# Working along the surface of an NTF2 family protein

Our target is a bacterial protein of the nuclear transport factor 2 family, possibly just one domain of it: MPERDDPKELIMNIRPGPHSIALLIATAICQGGAAQAAAEDEVRASFERFVQVQNTHDAKALEGLLADSPGFLWITRGTVIWGRDAALQQFAKLYTGTWRLDPEYGGFRVVPIGEDVAEVHVPVQFTTGPAGQAPQVTRLFLNQVLVKSGGAWRVLSIFPIAAPAP

Our starting design is a 71-residue minibinder: GEDDEDAFWAPYDPEEEAKANQKALAEAQEKLKKLESLSGKENDQDRLRFYAELRSLRRVMRFIAEAEARQ

The site spreads across the target's strands and a neighbouring helix. The binder's first helix and the loop after it sit by the target's Arg77 and Leu94. Its second helix crosses Leu73, Ile75 and Trp82, and its third lies along Ile113, Glu119 and Phe159.

Every structure and every effect on binding here comes from computation, with nothing measured. Each mutant is made from the best design so far, the current lead, and compared with it. Residues I number below 70 are the binder's, and the rest are the target's.

## 1. L25T and S56P

The binder's Leu25 rests on Ile75, while Ser56 hydrogen-bonds to Glu119 and Asn143 and lies against Phe159. Assuming the binder acquires both swaps, the complex is predicted to be less stable. The pose shifts, Thr25 only grazes Ile75, and Pro56 meets Ile113 and Val117. Proline may distort the helix, though the shorter Thr25 could also contribute.

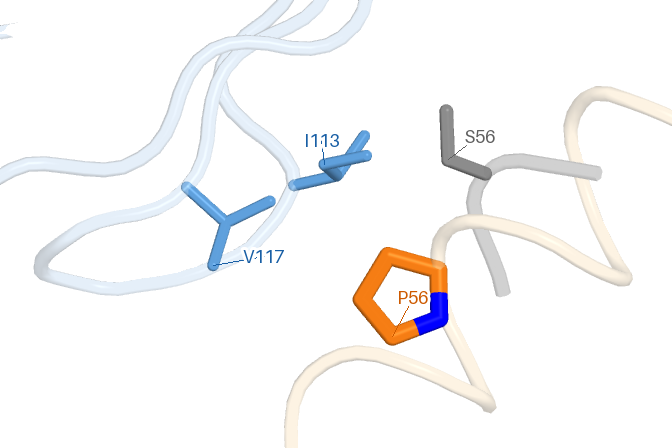
S56P near Ile113 and Val117, with the old binder laid onto the new pose, the old side chain gray, the new one orange and target residues blue. Here and below, any dashes link polar atoms that lie close in one sampled model; the description keeps to bonds found in a majority of the models.

## 2. F8Y and E17R

Phe8 sits against the target's Thr76, Gln90 and Leu94, and its backbone bonds to Arg77. Glu17 forms a salt bridge with that same arginine. Under these swaps, predicted binding is far worse, and no reliable pose emerges. I suspect repulsion between Arg17 and Arg77, but we can't exclude the tyrosine's added hydroxyl.

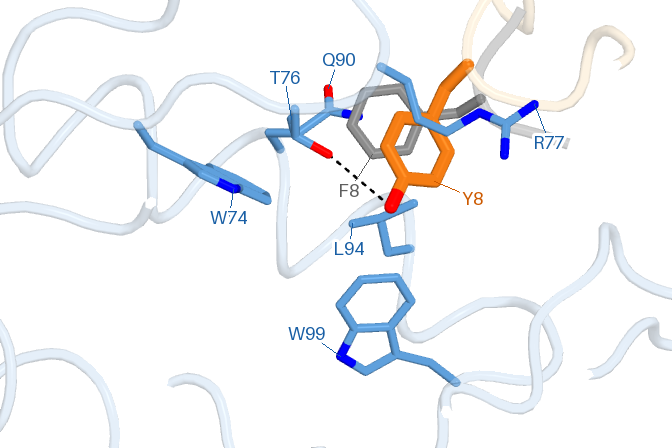
F8Y with the target's Thr76, Arg77, Gln90 and Leu94.

## 3. Q45L and A52Y

In the third helix, Gln45 brushes the target's Asp116 and Ala52 sits on Ile113. Against the current lead, this pair goes down as far worse in predicted binding. Its placement is too uncertain to read contacts from. Tyrosine may not fit the alanine's space, although Leu45 could share the blame.

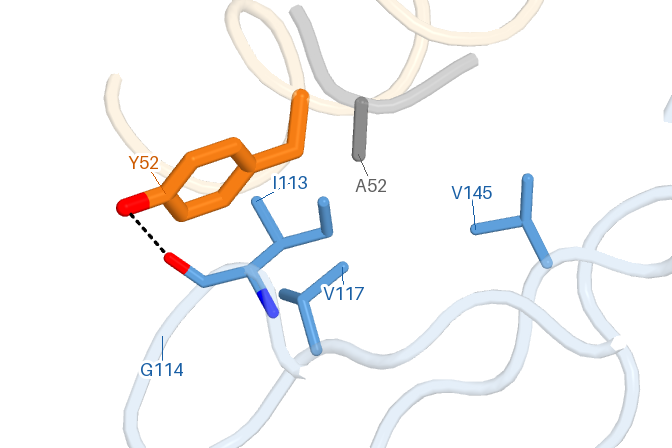
A52Y with the target's Ile113, Gly114, Val117 and Val145.

## 4. L48V

The binder's Leu48 leans on the target's Val117. I'd call L48V a heavy predicted loss for binding. Valine hardly reaches Val117, and despite new contacts elsewhere, Ala52 leaves Ile113 and Arg49 loses its hydrogen bond to the Lys148 backbone. Leucine's greater hydrophobic reach probably helps seat this helix.

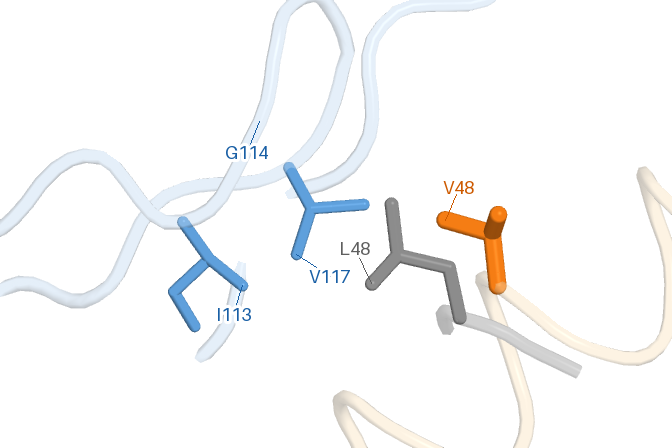
L48V with the target's Ile113, Gly114 and Val117.

## 5. P11R

Pro11, in the binder's loop, lightly touches Arg77 and Gln136. Built from the current lead, the P11R mutant is predicted to be much the weaker binder. Arg11 finds no lasting partner, and both Ala10's backbone bond and Glu17's salt bridge to Arg77 disappear. Proline's rigidity may hold the loop in shape, and a positive charge near Arg77 is unlikely to help.

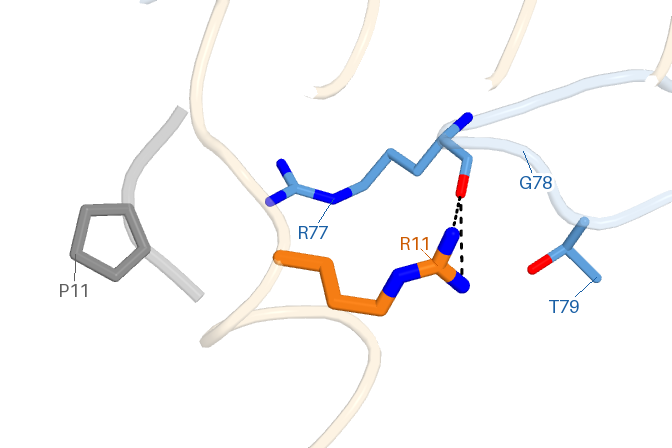
P11R near the target's Arg77, Gly78 and Thr79, with the old binder laid onto the new pose.

## 6. A52S

We return to Ala52, on the target's Ile113. With serine there, we expect a far less stable complex. Ser52 merely skims Val117, while Leu48 loses Val117 and Arg49 loses Val147. Even a small hydroxyl seems costly on this greasy patch. Together with the tyrosine mutant, that suggests a position suited to something small and nonpolar.

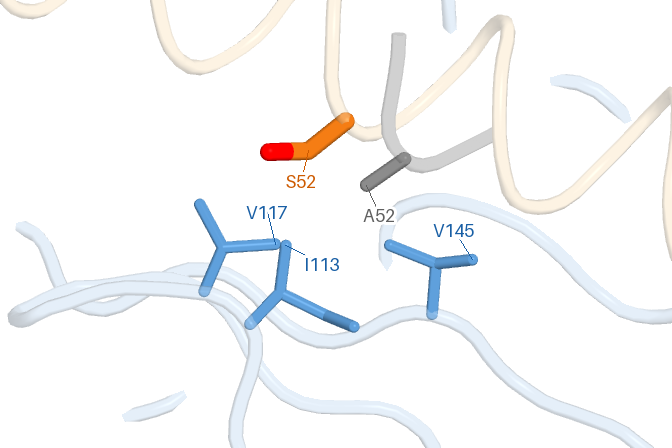
A52S with the target's Ile113, Val117 and Val145.

## 7. A10S

Ala10 hydrogen-bonds to the target's Arg77 through its backbone. Under A10S, predicted binding is about the same. Serine keeps that bond, adds another to Arg77 and makes a backbone bond to Gln136. The new bonds may simply replace ones to water. We keep alanine.

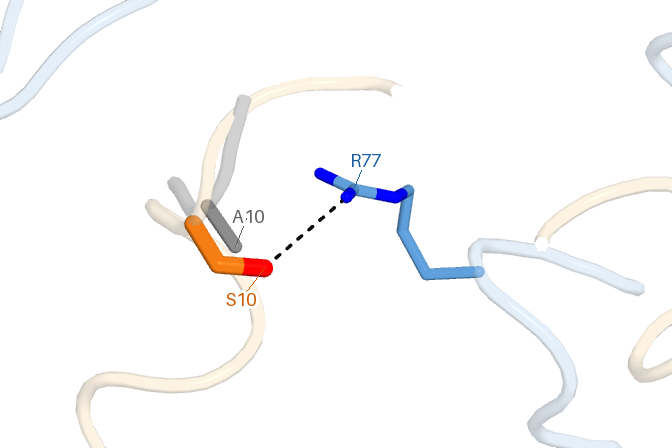
A10S beside the target's Arg77.

## 8. A20L

Ala20, on the second helix, just grazes the target's Gly78. For A20L, the predicted result is roughly a tie with the current lead. Leucine only brushes Arg77 and Gly78, so its extra bulk probably buries little surface. The swap isn't carried forward.

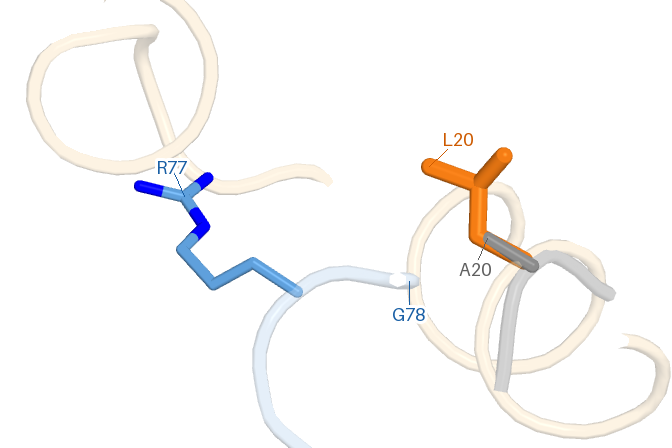
A20L beside the target's Arg77 and Gly78.

## 9. E53Q and S56A

Glu53 lies against the target's Val145, Leu156 and Ser157. Ser56 bonds to Glu119 and Asn143 and touches Phe159. I'd call this pair a predicted winner for binding, and it becomes the current lead.

Gln53 hydrogen-bonds to Ser157 and the Gly71 backbone. Unlike glutamate, its amide can donate hydrogen bonds and brings no charge to bury. Ala56 gives up serine's bonds but still nestles against Glu119 and Phe159, and alanine favors a helix. Either swap, or both, could explain the gain.

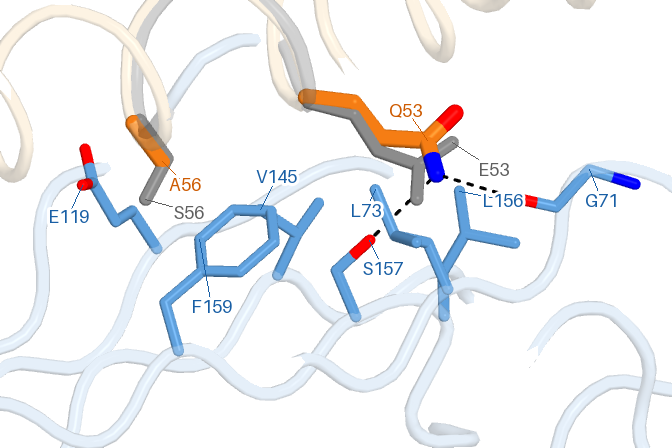
E53Q and S56A with the target's Gly71, Glu119, Leu156, Ser157 and Phe159.

## 10. A10Q and E17W

Ala10's backbone and Glu17's carboxylate both hold the target's Arg77. The mutant carrying these swaps is predicted to bind far more weakly than the new lead. Gln10 keeps the backbone bond, and Trp17 spreads over Thr76, Arg77, Leu140 and Pro160. That broader contact may not repay the lost salt bridge, though glutamine's effect isn't separated out.

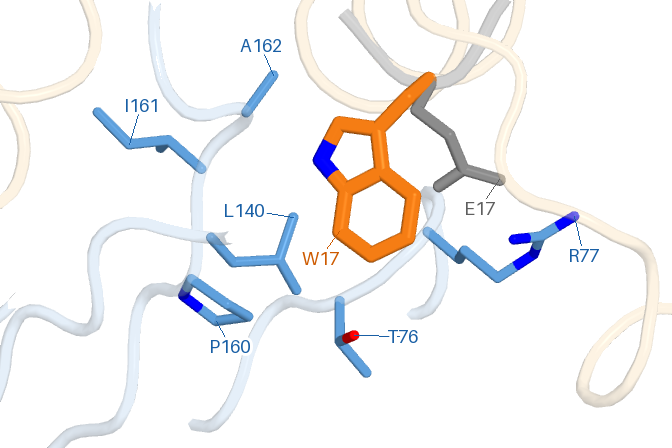
E17W with the target's Thr76, Arg77, Leu140 and Pro160.

## 11. Y12T and Q53N

Tyr12 covers the target's Thr138, Leu140 and Ala162, with a backbone bond to Gln136. Gln53 bonds to Gly71 and Ser157. Given both swaps, the modelled complex is less stable. Asn53 preserves glutamine's contacts, whereas Thr12 is left grazing Arg77. The missing aromatic ring is therefore the likelier cause.

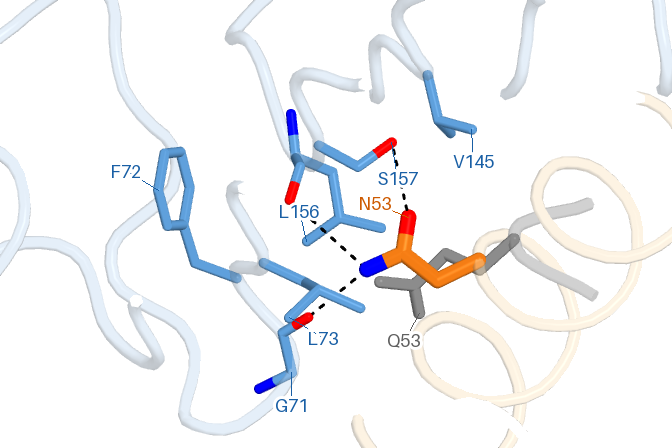
Q53N with the target's Gly71, Leu73, Leu156 and Ser157.

## 12. I64L

Late in the third helix, Ile64 rests on the target's Ile161. Under I64L, computed binding is essentially unaffected. Leucine meets the same partner, so either hydrophobic shape seems to serve. Isoleucine stays.

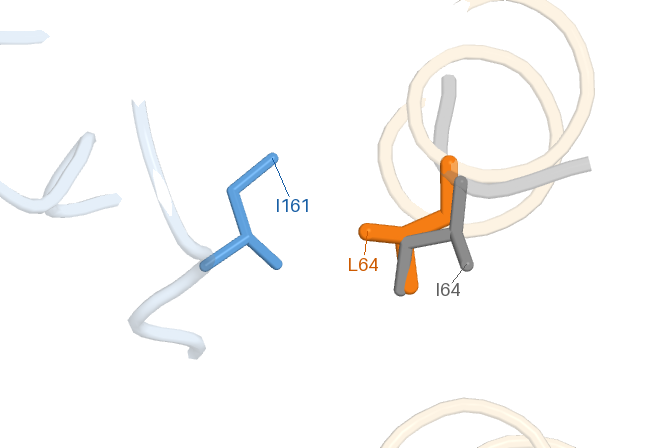
I64L beside the target's Ile161.

## 13. W9A and L48K

Trp9 spans the target's Leu94, Gly97, Gly129 and Pro130, and Leu48 now touches both Ile113 and Val117. This pair comes in far below the current lead in predicted binding. Ala9 scarcely reaches Pro130, and Lys48 holds no consistent contact. Two separate hydrophobic patches lose their cover, and either loss could be responsible.

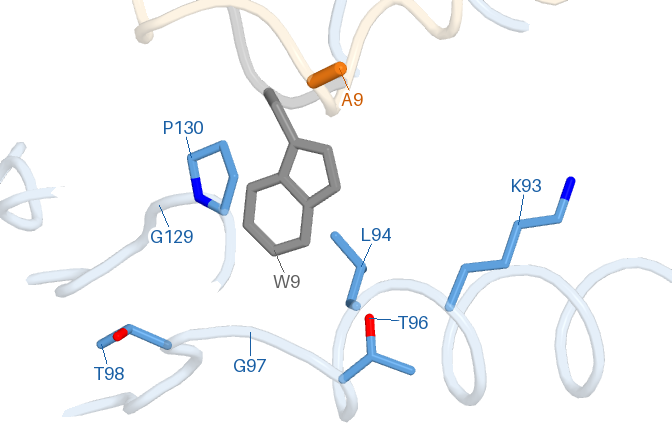
W9A with the target's Leu94, Gly97, Gly129 and Pro130.

## 14. W9K and A56G

Again we change Trp9, which lies between Leu94 and Pro130, now along with Ala56, on Glu119 and Phe159. I'd call the combination a large predicted loss. Lys9 settles on nothing, and Gly56 makes only glancing contact. Phe8 moves onto Gly129 and Pro130 but loses its bond to Arg77. Lysine probably can't replace a broad ring, and glycine may also loosen the helix.

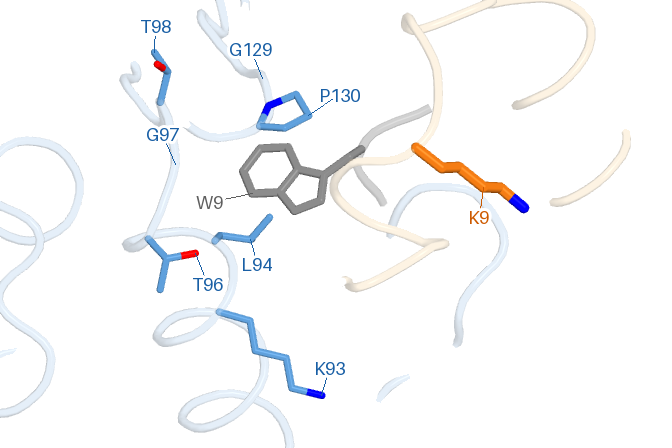
W9K with the target's Leu94, Gly97, Gly129 and Pro130.

## 15. W9T and E17W

These swaps replace Trp9, on the target's Leu94 patch, and Glu17, paired with Arg77. Toward the target, this mutant is predicted to be much the weaker binder. Thr9 keeps only Gly129, and Trp17 lies on Arg77 and Leu140 without a salt bridge. The neighbouring Tyr12 also loses Gln136 and Leu140. Both original residues look useful, but neither has been changed alone.

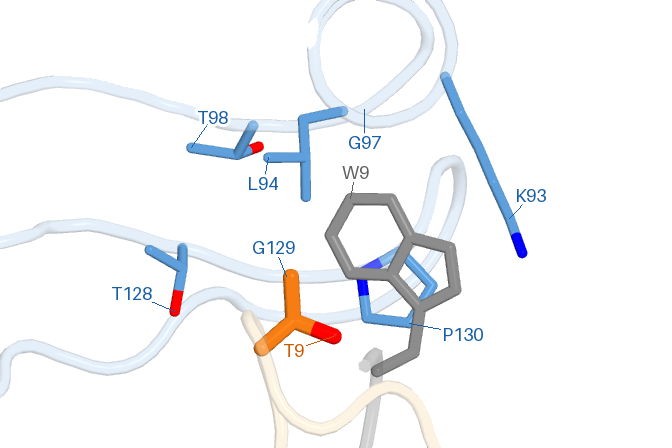
W9T with the target's Leu94, Gly97, Gly129 and Pro130.

## 16. A24M

Ala24 sits against the target's Gly78. If the binder takes on A24M, we expect a much less stable complex. Yet methionine keeps Gly78 and adds Val80, and although Tyr12 loses Ala162, other contacts appear. The contacts don't explain so large a drop.

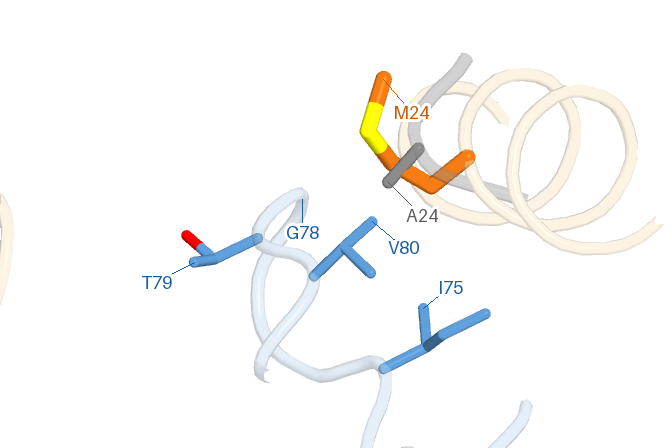
A24M with the target's Ile75, Gly78, Thr79 and Val80.

## 17. A7L and P11G

Ala7 brushes the target's Arg77, and in the current lead Pro11's backbone bonds to it. Under these swaps, predicted binding is far worse. Leu7 gains a backbone bond to Arg77, but Gly11 hardly touches it, and Tyr12 loses Gln136, Leu140 and Ala162. As with P11R, removing proline may unsettle the loop, though Leu7 could play a part.

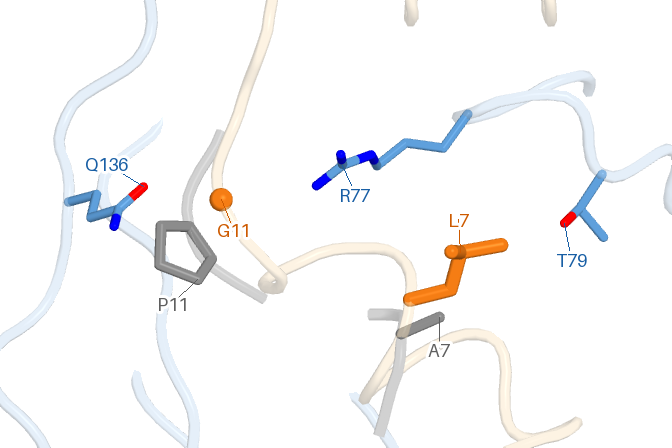
A7L and P11G with the target's Arg77, Thr79 and Gln136.

## 18. F8M

In the current lead, Phe8 rests on the target's Leu94 and bonds to Arg77 through its backbone. F8M comes out ahead in predicted binding and takes over as lead. Methionine keeps both contacts and adds Lys93. Its flexible, nonpolar chain may follow this target helix more closely than a rigid ring can.

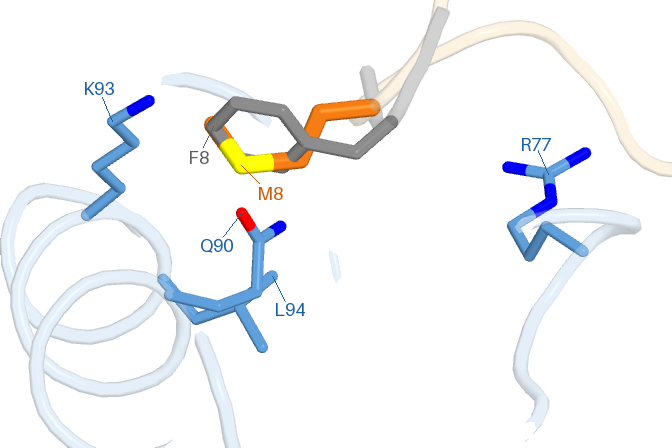
F8M with the target's Arg77, Gln90, Lys93 and Leu94.

## What this target wants

The best design overall carries F8M, E53Q and S56A. It is predicted to bind better than the start, with a confidently modelled interface.

Here is its sequence: GEDDEDAMWAPYDPEEEAKANQKALAEAQEKLKKLESLSGKENDQDRLRFYAQLRALRRVMRFIAEAEARQ

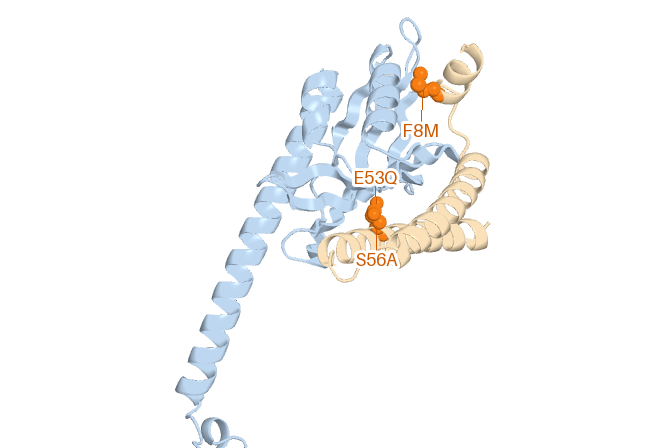
The whole final complex, with the target pale blue, the binder pale orange and side chains that differ from the start as orange spheres.

Around the target's Leu94 and Arg77, the predictions favor methionine at binder position 8 and proline at 11. They also point to keeping the rings of Trp9 and Tyr12 and the negative charge of Glu17, though that evidence comes from paired swaps.

Along the third helix, they favor leucine at 48 and alanine at 52 against the target's Ile113 and Val117. They also favor, as a pair, glutamine at 53 by Gly71 and Ser157 and alanine at 56 on Phe159. The binder's Arg55 and Arg59 form salt bridges with Glu119, and its Leu32, Leu57, Val60 and Phe63 cover nonpolar surface, but none of these was varied. Positions 10, 20 and 64 tolerate some change.

The predictions argue against shortening Leu48, making position 52 polar, putting methionine at 24 or placing arginine in the loop beside Arg77. More tentatively, they discourage proline or glycine at 56. Above all, they favor side chains that fit while preserving their neighbours' contacts, since extra contacts alone often bring no predicted gain.